# A nanobody against a Bacillaceae ferredoxin subunit

Oily side chains, acidic side chains and polar backbone groups lay close together at this site, and each posed a different chemical problem. A binder had to cover the oily surface without stranding a charge or depriving a polar group of its hydrogen-bond partner. The target was a nitrite reductase/ring-hydroxylating ferredoxin subunit from Bacillaceae, possibly just one domain of it, and the binder was a 120-residue nanobody.

Target sequence: MAFCIGELSHIPAGKALITEINGTSIGIFFEDGEVYAVRNVCPHKLAPICEGAVCGTMLPSKPSQFEFGLEGKVLRCPWHGWEFSLETGEALFGISNRKVKTYPVEVKDGMIYVEMG

Starting nanobody: QVQLQESGGGLVQPGGSLRLSCAASGSLSGLLSMGWYRQTPGNQRELVATIIVGGGARYADSLKGRFTISRENAENTVYLQMNSLKPEDTAIYYCKYSQQRSWNSYPSYWGQGTQVTVSS

Predicted complex (target, then binder):
């Protein structure tokens, strides 16, 4: 069932637009030309993960090298800094097999629709 | 397929202004945003400004107040007005067109870039 959330242009830069759909707290992100819908619960300690930072992360690299990537594609939990993919909900770097719940989302005429259930 | 044509770059003295434009053509349905990025040699492209379907604009924090992105009504052209230019603004400026094809498909397209050089 698709729920109309509001205007894409109202999503804050670098932050979620947090809303509630049928008692479920959902964060909507618009980053680097892509829109995401994420349940606002971190699987680690139930933190409000959508209040966390949208960022990139340091990638595995050779000694004496720094590789930074995935800018705009990482959601960092505000309590313990666990990092999750905005695209898949998966925890990065094998820290856990637990996932953040994500939902299909479409934009029609500038309005956001989230598919739930 | 979307094609983007940037124009308006050039050489300007510090404190000067330039206005960049980006015209989009091709398969333009599903627009989410259009925007400007810039790149210096050896660095990744960085966001300058983006304009979102429905009229919202976003800017890189370091550029706030000096640059303005706009879009003409019913046009597929975006502009970047750059004021109070500084030598650190020297870069190739790229236009980006972001669209949604389906709930899990977000193709984006880039122009070839336009050089902006700020030098006394």
């Amino acid at each position: 069932m698709a729920f109309c959330i509001g205007e894409l242009s109202h999503i804050p830069a670098g932050k979620a637009l947090i809303t509630e759909i049928n008692g479920t707290s959902i964060g909507i992100f618009f980053e680097d030309g892509e829109v995401y819908a994420v349940r606002n619960v971190c699987p680690h300690k139930l933190a409000p993960i959508c209040e966390g930072a949208v960022c990139g992360t340091m990638l595995p690299s050779k000694p004496s090298q720094f590789e930074f990537g995935l800018e705009g594609k990482v959601l960092r939990c505000p309590w313990h800094g666990w990092e999750f993919s905005l695209e898949t909900g998966e925890a990065l770097f094998g820290i856990s097999n637990r996932k953040v719940k994500t939902y299909p989302v479409e934009v029609k005429d500038g309005m956001i629709y989230v598919e739930m259930g | 397929q979307v094609q983007l044509q940037e124009s308006g770059g050039g050489l300007v003295q510090p404190g000067g202004s330039l206005r960049l434009s980006c015209a989009a053509s091709g398969s333009l349905s599903g627009l989410l945003s259009m925007g400007w990025y810039r790149q210096t040699p050896g660095n990744q492209r960085e966001l300058v400004a983006t304009i979102i379907v429905g009229g919202g604009a976003r800017y890189a924090d370091s550029l706030k107040g000096r640059f303005t992105i706009s879009r003409e009504n019913a046009e597929n052209t975006v502009y970047l007005q750059m004021n109070s230019l500084k030598p650190e603004d020297t870069a190739i400026y790229y236009c980006k067109y972001s669209q949604q094809r389906s709930w899990n498909s977000y193709p984006s397209y880039w122009g070839q870039g336009t050089q902006v050089t700020v030098s006394s």

All structures here were computed, and every effect on binding came from calculation rather than experiment. Residues are numbered sequentially along each chain, not by an antibody scheme. Each mutant was made from, and compared with, the working design, meaning the best nanobody up to that point.

## The CDR2 arginine and the CDR3 aromatics

Changing R to M at position 58 was predicted to be very unfavorable for binding. The nanobody's R58, in the CDR2 loop, had hydrogen-bonded to the backbone of target I11 and rested against target A13. Methionine offers length but no hydrogen-bond donor, which may be why the mutant could not be placed reliably on the target. The starting nanobody remained the working design.

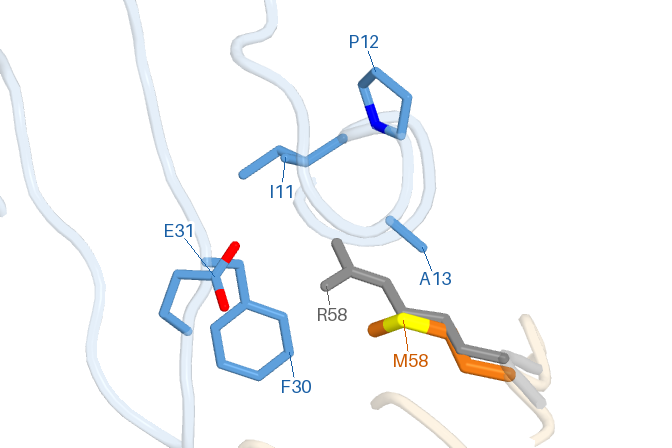
R to M at position 58 near target I11, P12 and A13, with the old side chain gray, the new one orange and target residues blue. Here and below, any dashes link polar atoms that lie close in one sampled model; only those that persist from model to model count as bonds in the text.

After a change of Y to L at position 106, modelled binding was far worse than that of the working design. This CDR3 tyrosine had lain against target E34 and V35 and hydrogen-bonded to the V35 backbone. Leucine lacks both the ring and the hydroxyl, so the rejected mutant, which had no dependable pose, could not tell their roles apart.

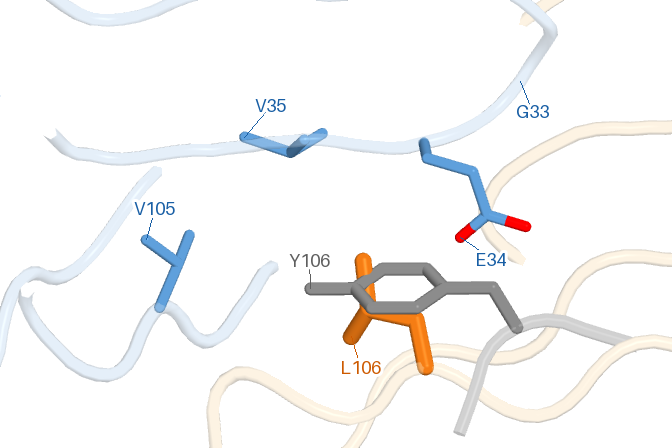
Y to L at position 106, beside target E34, V35 and V105.

A mutant combining G to A at position 56, W to Y at position 103 and Y to H at position 106 was predicted to lower affinity greatly. The nanobody's G56 had only grazed target S9, while its W103 had covered target P104 and E106. Both CDR3 aromatics became smaller, but with no credible complex and several changes at once, none could be singled out. All were discarded.

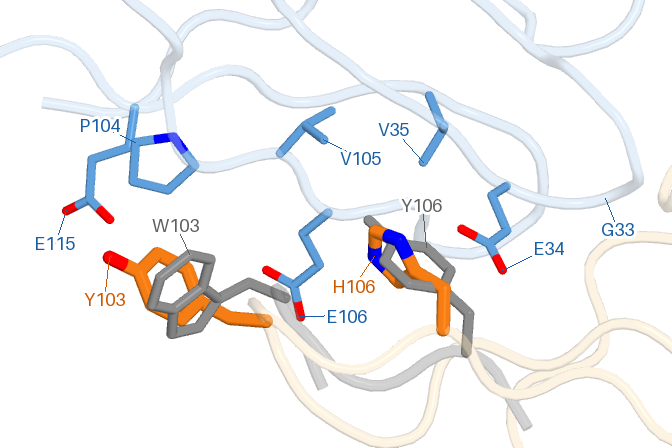
W to Y at position 103 and Y to H at position 106, with target E34, V35, P104 and E106.

## Around target D32 and F30

Changing K to Y at position 96 was computed to be highly unfavorable for binding. The nanobody's K96, in CDR3, had formed a salt bridge with target D32, which also took a hydrogen bond from the nanobody's framework Y37. A neutral, bulky ring probably compensated that carboxylate poorly. The pose became uncertain, and lysine stayed.

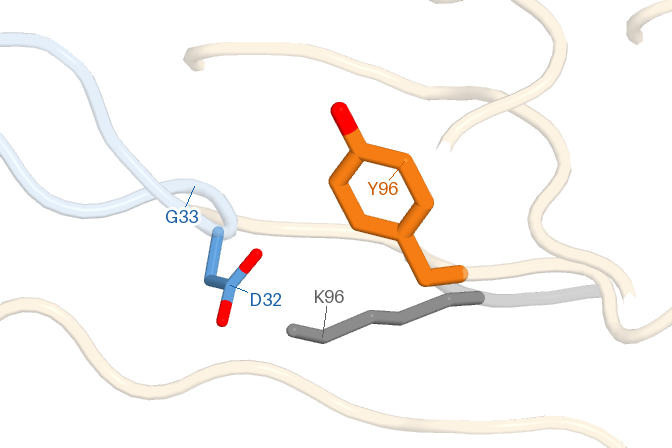
K to Y at position 96, next to target D32 and G33.

With K to H at position 96, S to Y at position 98 and Q to W at position 100, predicted binding fell far below that of the working design. The nanobody's S98 had sat against target G33, and its Q100 had hydrogen-bonded to the backbone of target V105 and V107. Histidine is usually neutral, so it was unlikely to replace the salt bridge, and the larger rings may have crowded the interface. No trustworthy pose emerged to separate these possibilities, and the mutant was dropped.

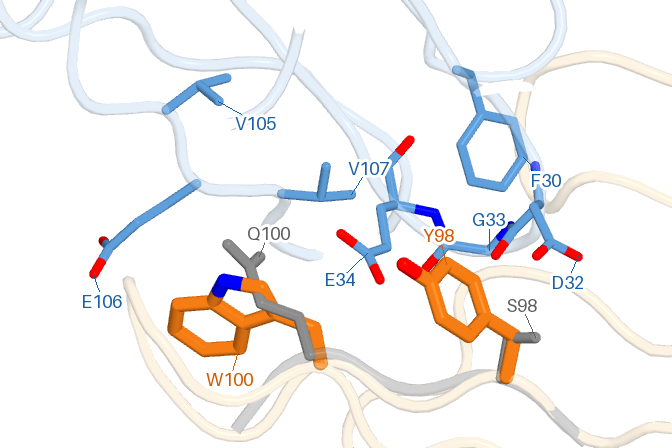
S to Y at position 98 and Q to W at position 100, laid onto the earlier design's pose near target G33, E106 and V107.

The mutant with S to G at position 33 was classed as strongly affinity-lowering in the model. This CDR1 serine had touched the ring of target F30. Glycine removes the side chain and loosens the backbone, and either effect might explain why no convincing complex was found. The change was not kept.

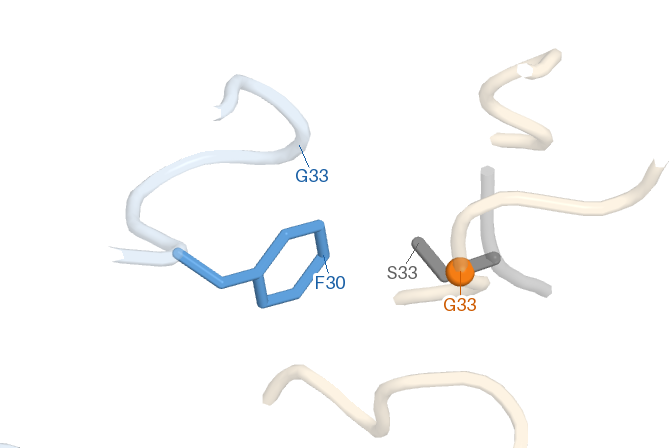
S to G at position 33, near target F30 and G33.

Changing L to K at position 32 was expected to be very unfavorable for binding. The nanobody's L32, also in CDR1, had nestled among target L8, F30 and V107. A charge in such oily surroundings would lose water without gaining a partner. The mutant had no reliable placement, and leucine was retained.

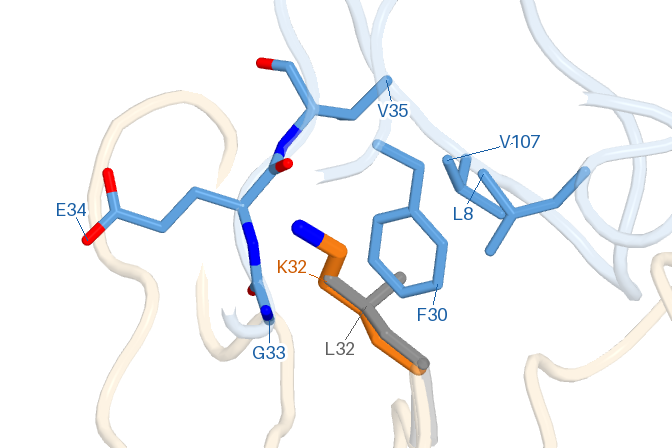
L to K at position 32, laid onto the earlier design's pose among target L8, F30 and V107.

## The hydrophobic patch and its rim

After I to N at position 52, R to Y at position 58 and S to T at position 105, computed binding was much worse than that of the working design. The nanobody's I52, in CDR2, had covered target L8, S9 and F30, whereas its S105 had no consistent contact. A polar amide on that patch and the loss of the arginine were both plausible causes, but the mutant gave no usable pose and was set aside.

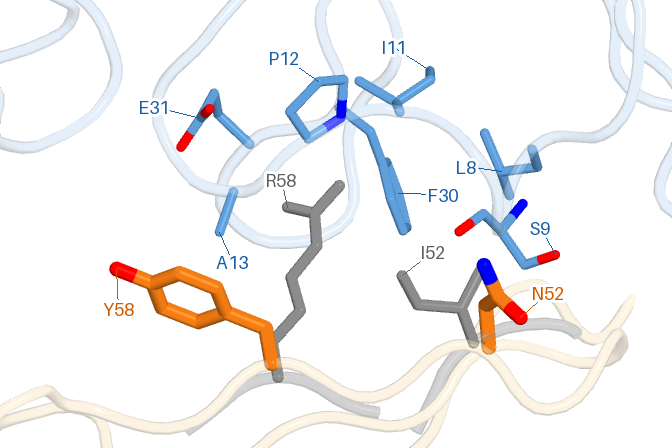
I to N at position 52 and R to Y at position 58, laid onto the earlier design's pose near target L8, I11, A13 and F30.

The mutant with I to V at position 52 was predicted to be roughly affinity-preserving. Valine touched target L8, S9 and F30 just as isoleucine had. Both are hydrophobic and branch at the beta carbon, so isoleucine's extra carbon seemed dispensable. With no clear gain, the working design kept isoleucine.

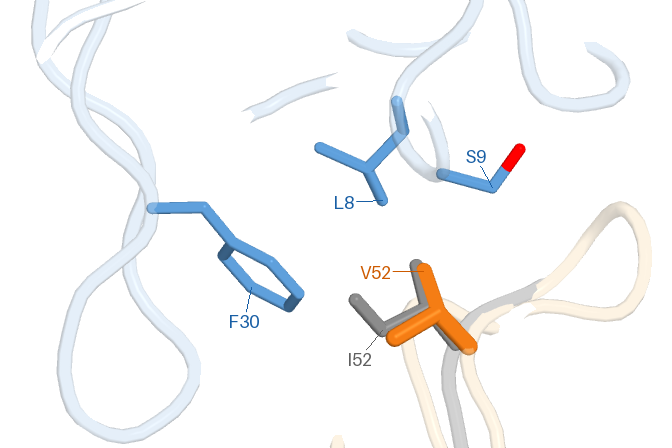
I to V at position 52, against target L8, S9 and F30.

Changing R to F at position 58 was modelled as very unfavorable for binding. Like methionine, phenylalanine could not donate a hydrogen bond to the backbone of target I11, and again the pose was unresolved. Hydrophobic bulk apparently could not substitute for the arginine, which stayed.

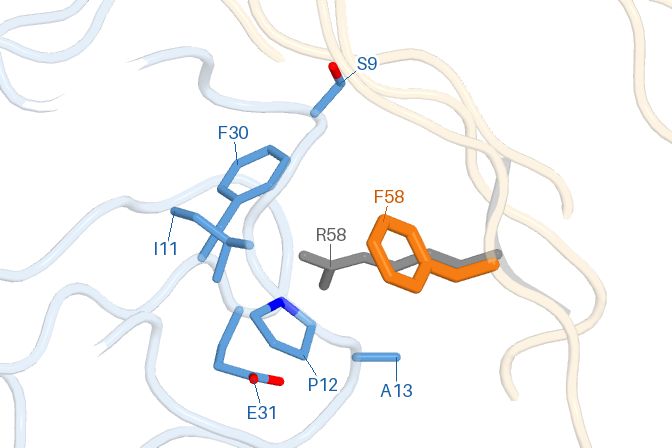
R to F at position 58, laid onto the earlier design's pose beside target I11, P12 and A13.

After L to E at position 32, predicted binding was far weaker than that of the working design. No secure pose was obtained, and the change was rejected. Charges of both signs had now fared badly facing target L8, F30 and V107, suggesting that this position needed hydrophobic character.

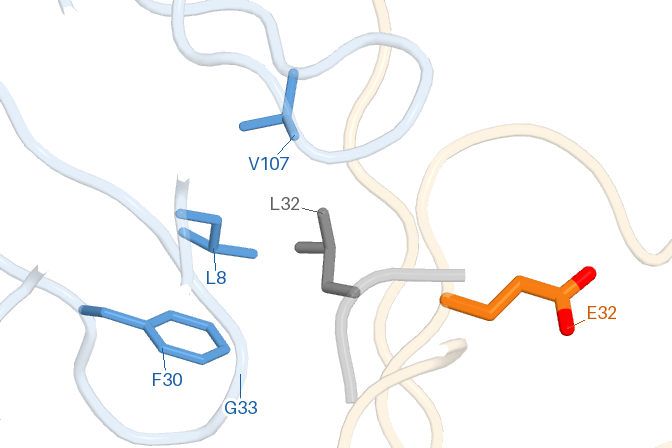
L to E at position 32, near target L8, F30 and V107.

## CDR3 and its neighboring loops

The mutant with Y to F at position 106 was predicted to be affinity-enhancing, and it became the working design. Removing the hydroxyl cost the hydrogen bond to the backbone of target V35, but the ring still lay against target E34 and V35 and now met target V105. Nearby, the nanobody's W103 gained contact with target A2 and V105, while its Q100 lost the hydrogen bond to target V105 and settled against target V107.

The extra packing seemed to outweigh the lost bonds. Read alongside the leucine mutant, this suggested that the ring had been tyrosine's valuable part. A hydrogen bond can be worth little, because both partners must first give up water.

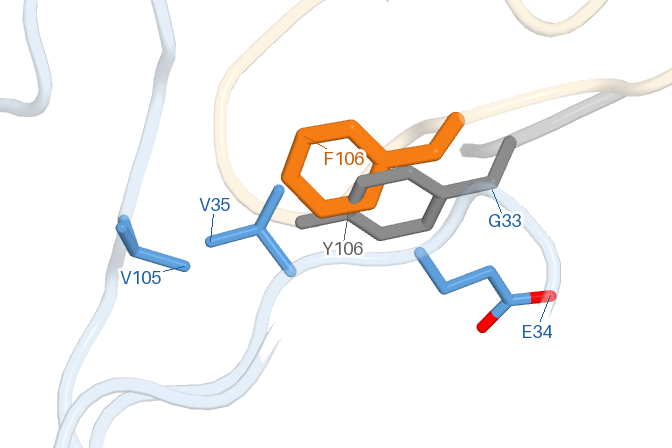
Y to F at position 106, beside target E34, V35 and V105.

Together, I to L at position 52, S to R at position 102 and S to D at position 108 were computed to be very unfavorable for binding. The nanobody's S102 and S108 had only brushed target V105 and D32, respectively. The new aspartate might have repelled target D32, and leucine branches differently from isoleucine. Without a firm pose these remained guesses, and nothing was carried forward.

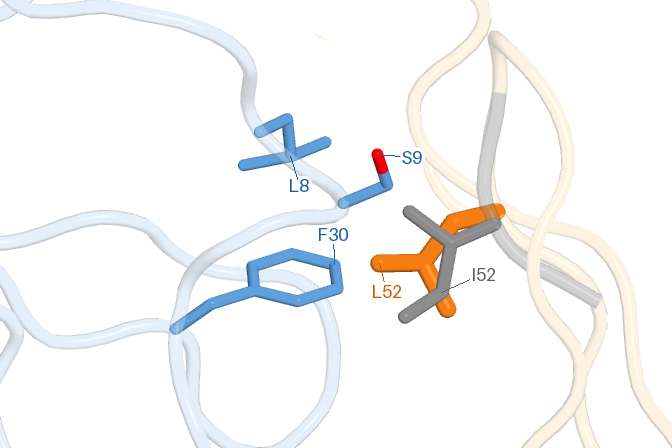
I to L at position 52, near target L8, S9 and F30.

With S to Q at position 33, I to F at position 52 and V to I at position 53, expected binding was far below that of the working design. Every change added bulk, at positions 33 and 52 facing target F30 and at position 53 where valine had skimmed target L8, S9 and G110. Crowding was a reasonable but unconfirmed explanation, since this discarded mutant could not be positioned with confidence.

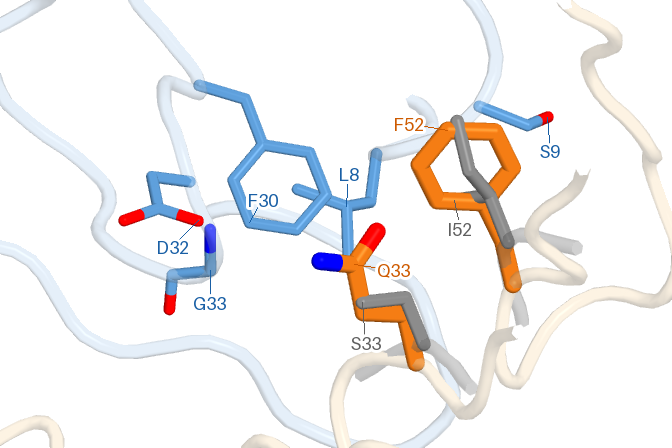
S to Q at position 33 and I to F at position 52, around target L8, S9 and F30.

The mutant with only W to Y at position 103 was classed as affinity-lowering in the model. Tryptophan had spread across target A2, P104, V105, E106 and Y113 through E115. Tyrosine kept target P104, V105 and E106 and added a hydrogen bond to E106, but no longer reached the rest. The nanobody's Q100 also traded its packing on target V107 for the earlier bond to target V105. Broad coverage again appeared to be worth more than added hydrogen bonds, and tryptophan stayed.

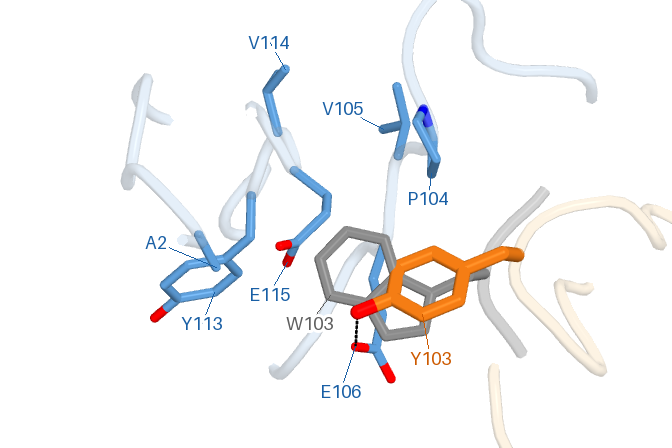
W to Y at position 103, with target A2, P104, E106, Y113 and E115.

Combining R to K at position 58, S to G at position 98 and F back to Y at position 106 was predicted to be unfavorable for binding. Lysine kept the charge but only skimmed target I11, P12 and A13, without arginine's hydrogen bond. Glycine gave up steady contact with target G33, and tyrosine regained its bond to target V35 while losing target V105. The reversal at position 106 probably contributed, given the earlier single change, but the shares of the others were unknown. The working design stood.

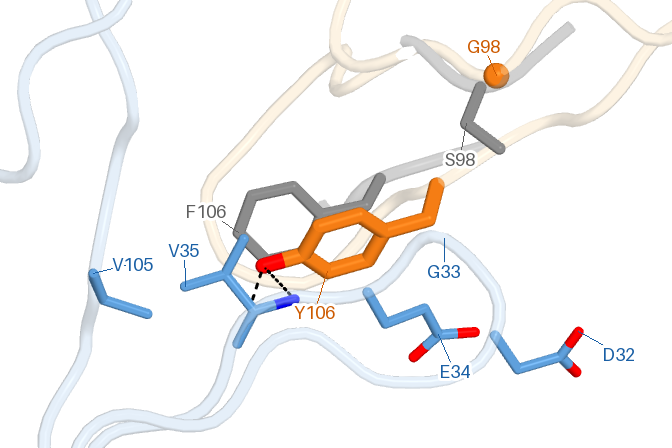
S to G at position 98 and F to Y at position 106, near target G33, E34, V35 and V105.

After R to Y at position 58, S to R at position 102 and F to S at position 106, modelled binding was much poorer than that of the working design. The mutant lacked both the arginine that had bonded to target I11 and the ring that had covered target E34, V35 and V105. Either loss could have mattered, as could the new arginine. It yielded no believable pose and was abandoned.

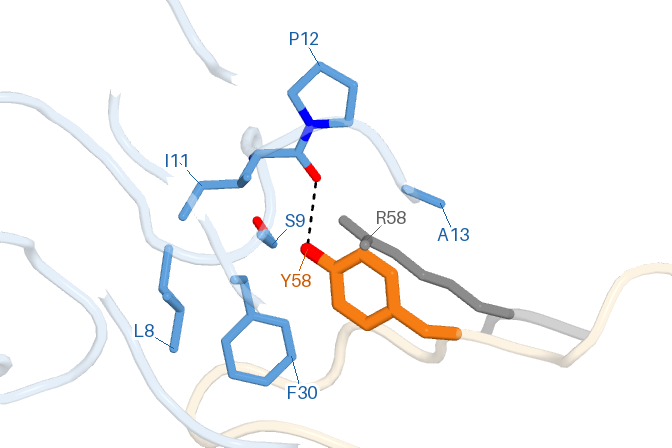
R to Y at position 58, beside target I11, P12 and A13.

The mutant with S to A at position 33, Q to N at position 100 and S to G at position 102 was predicted to be affinity-enhancing, and all these changes were kept. Alanine touched target F30 more lightly than serine had. Asparagine preserved glutamine's packing on target E106 and V107 and its hydrogen bond to the V107 backbone, while glycine merely grazed target V105 and E106. These contacts did not explain the gain, and no single change could be credited.

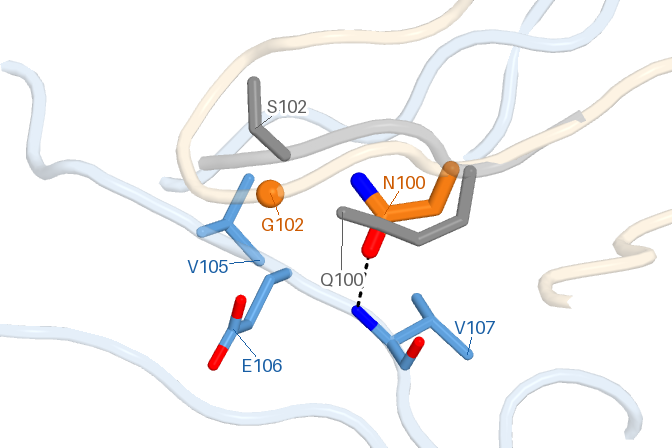
Q to N at position 100 and S to G at position 102, along target V105, E106 and V107.

## What this target wants from a binder

The best design overall carried S to A at position 33, Q to N at position 100, S to G at position 102 and Y to F at position 106. Its predicted binding was far better than that of the starting nanobody, although the modelled interface was only moderately certain.

Final nanobody: QVQLQESGGGLVQPGGSLRLSCAASGSLSGLLAMGWYRQTPGNQRELVATIIVGGGARYADSLKGRFTISRENAENTVYLQMNSLKPEDTAIYYCKYSQNRGWNSFPSYWGQGTQVTVSS

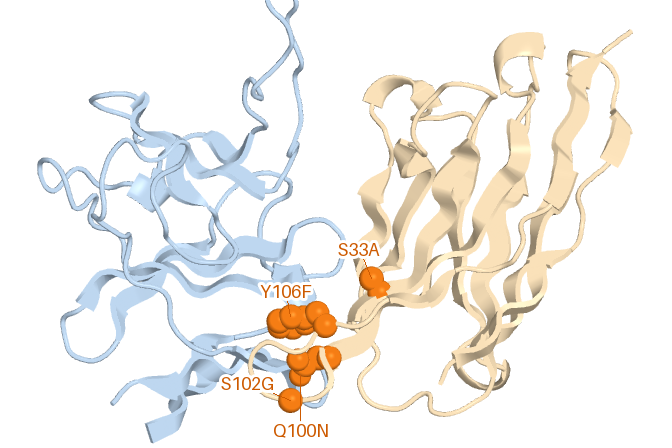
The whole final complex, with the target pale blue, the nanobody pale orange and side chains that differ from the start as orange spheres.

The predictions favored hydrophobic cover for the target's patch around L8 and F30, with leucine at nanobody position 32 and isoleucine or valine at 52. Position 33 suited a small side chain, serine or alanine, rather than none. In CDR3 they favored broad rings: tryptophan at 103 across the target surface around P104 and E106, and phenylalanine at 106 against target E34, V35 and V105.

The favored polar contacts were specific. The nanobody's K96, supported by its Y37, paired with target D32, its R58 bonded to the backbone of target I11, and an amide at position 100 bonded to the backbone of target V107. In the final model, the nanobody's unchanged N104 also bonded to the backbone of target V105.

The predictions argued against a charge at nanobody position 32, a hydrophobic replacement at 58, loss of the positive charge at 96 and a non-aromatic residue at 106. Extra bulk near target F30 also looked risky, though it was tried only in combination. At positions 103 and 106, they preferred wider packing to the hydrogen bond that a tyrosine offered.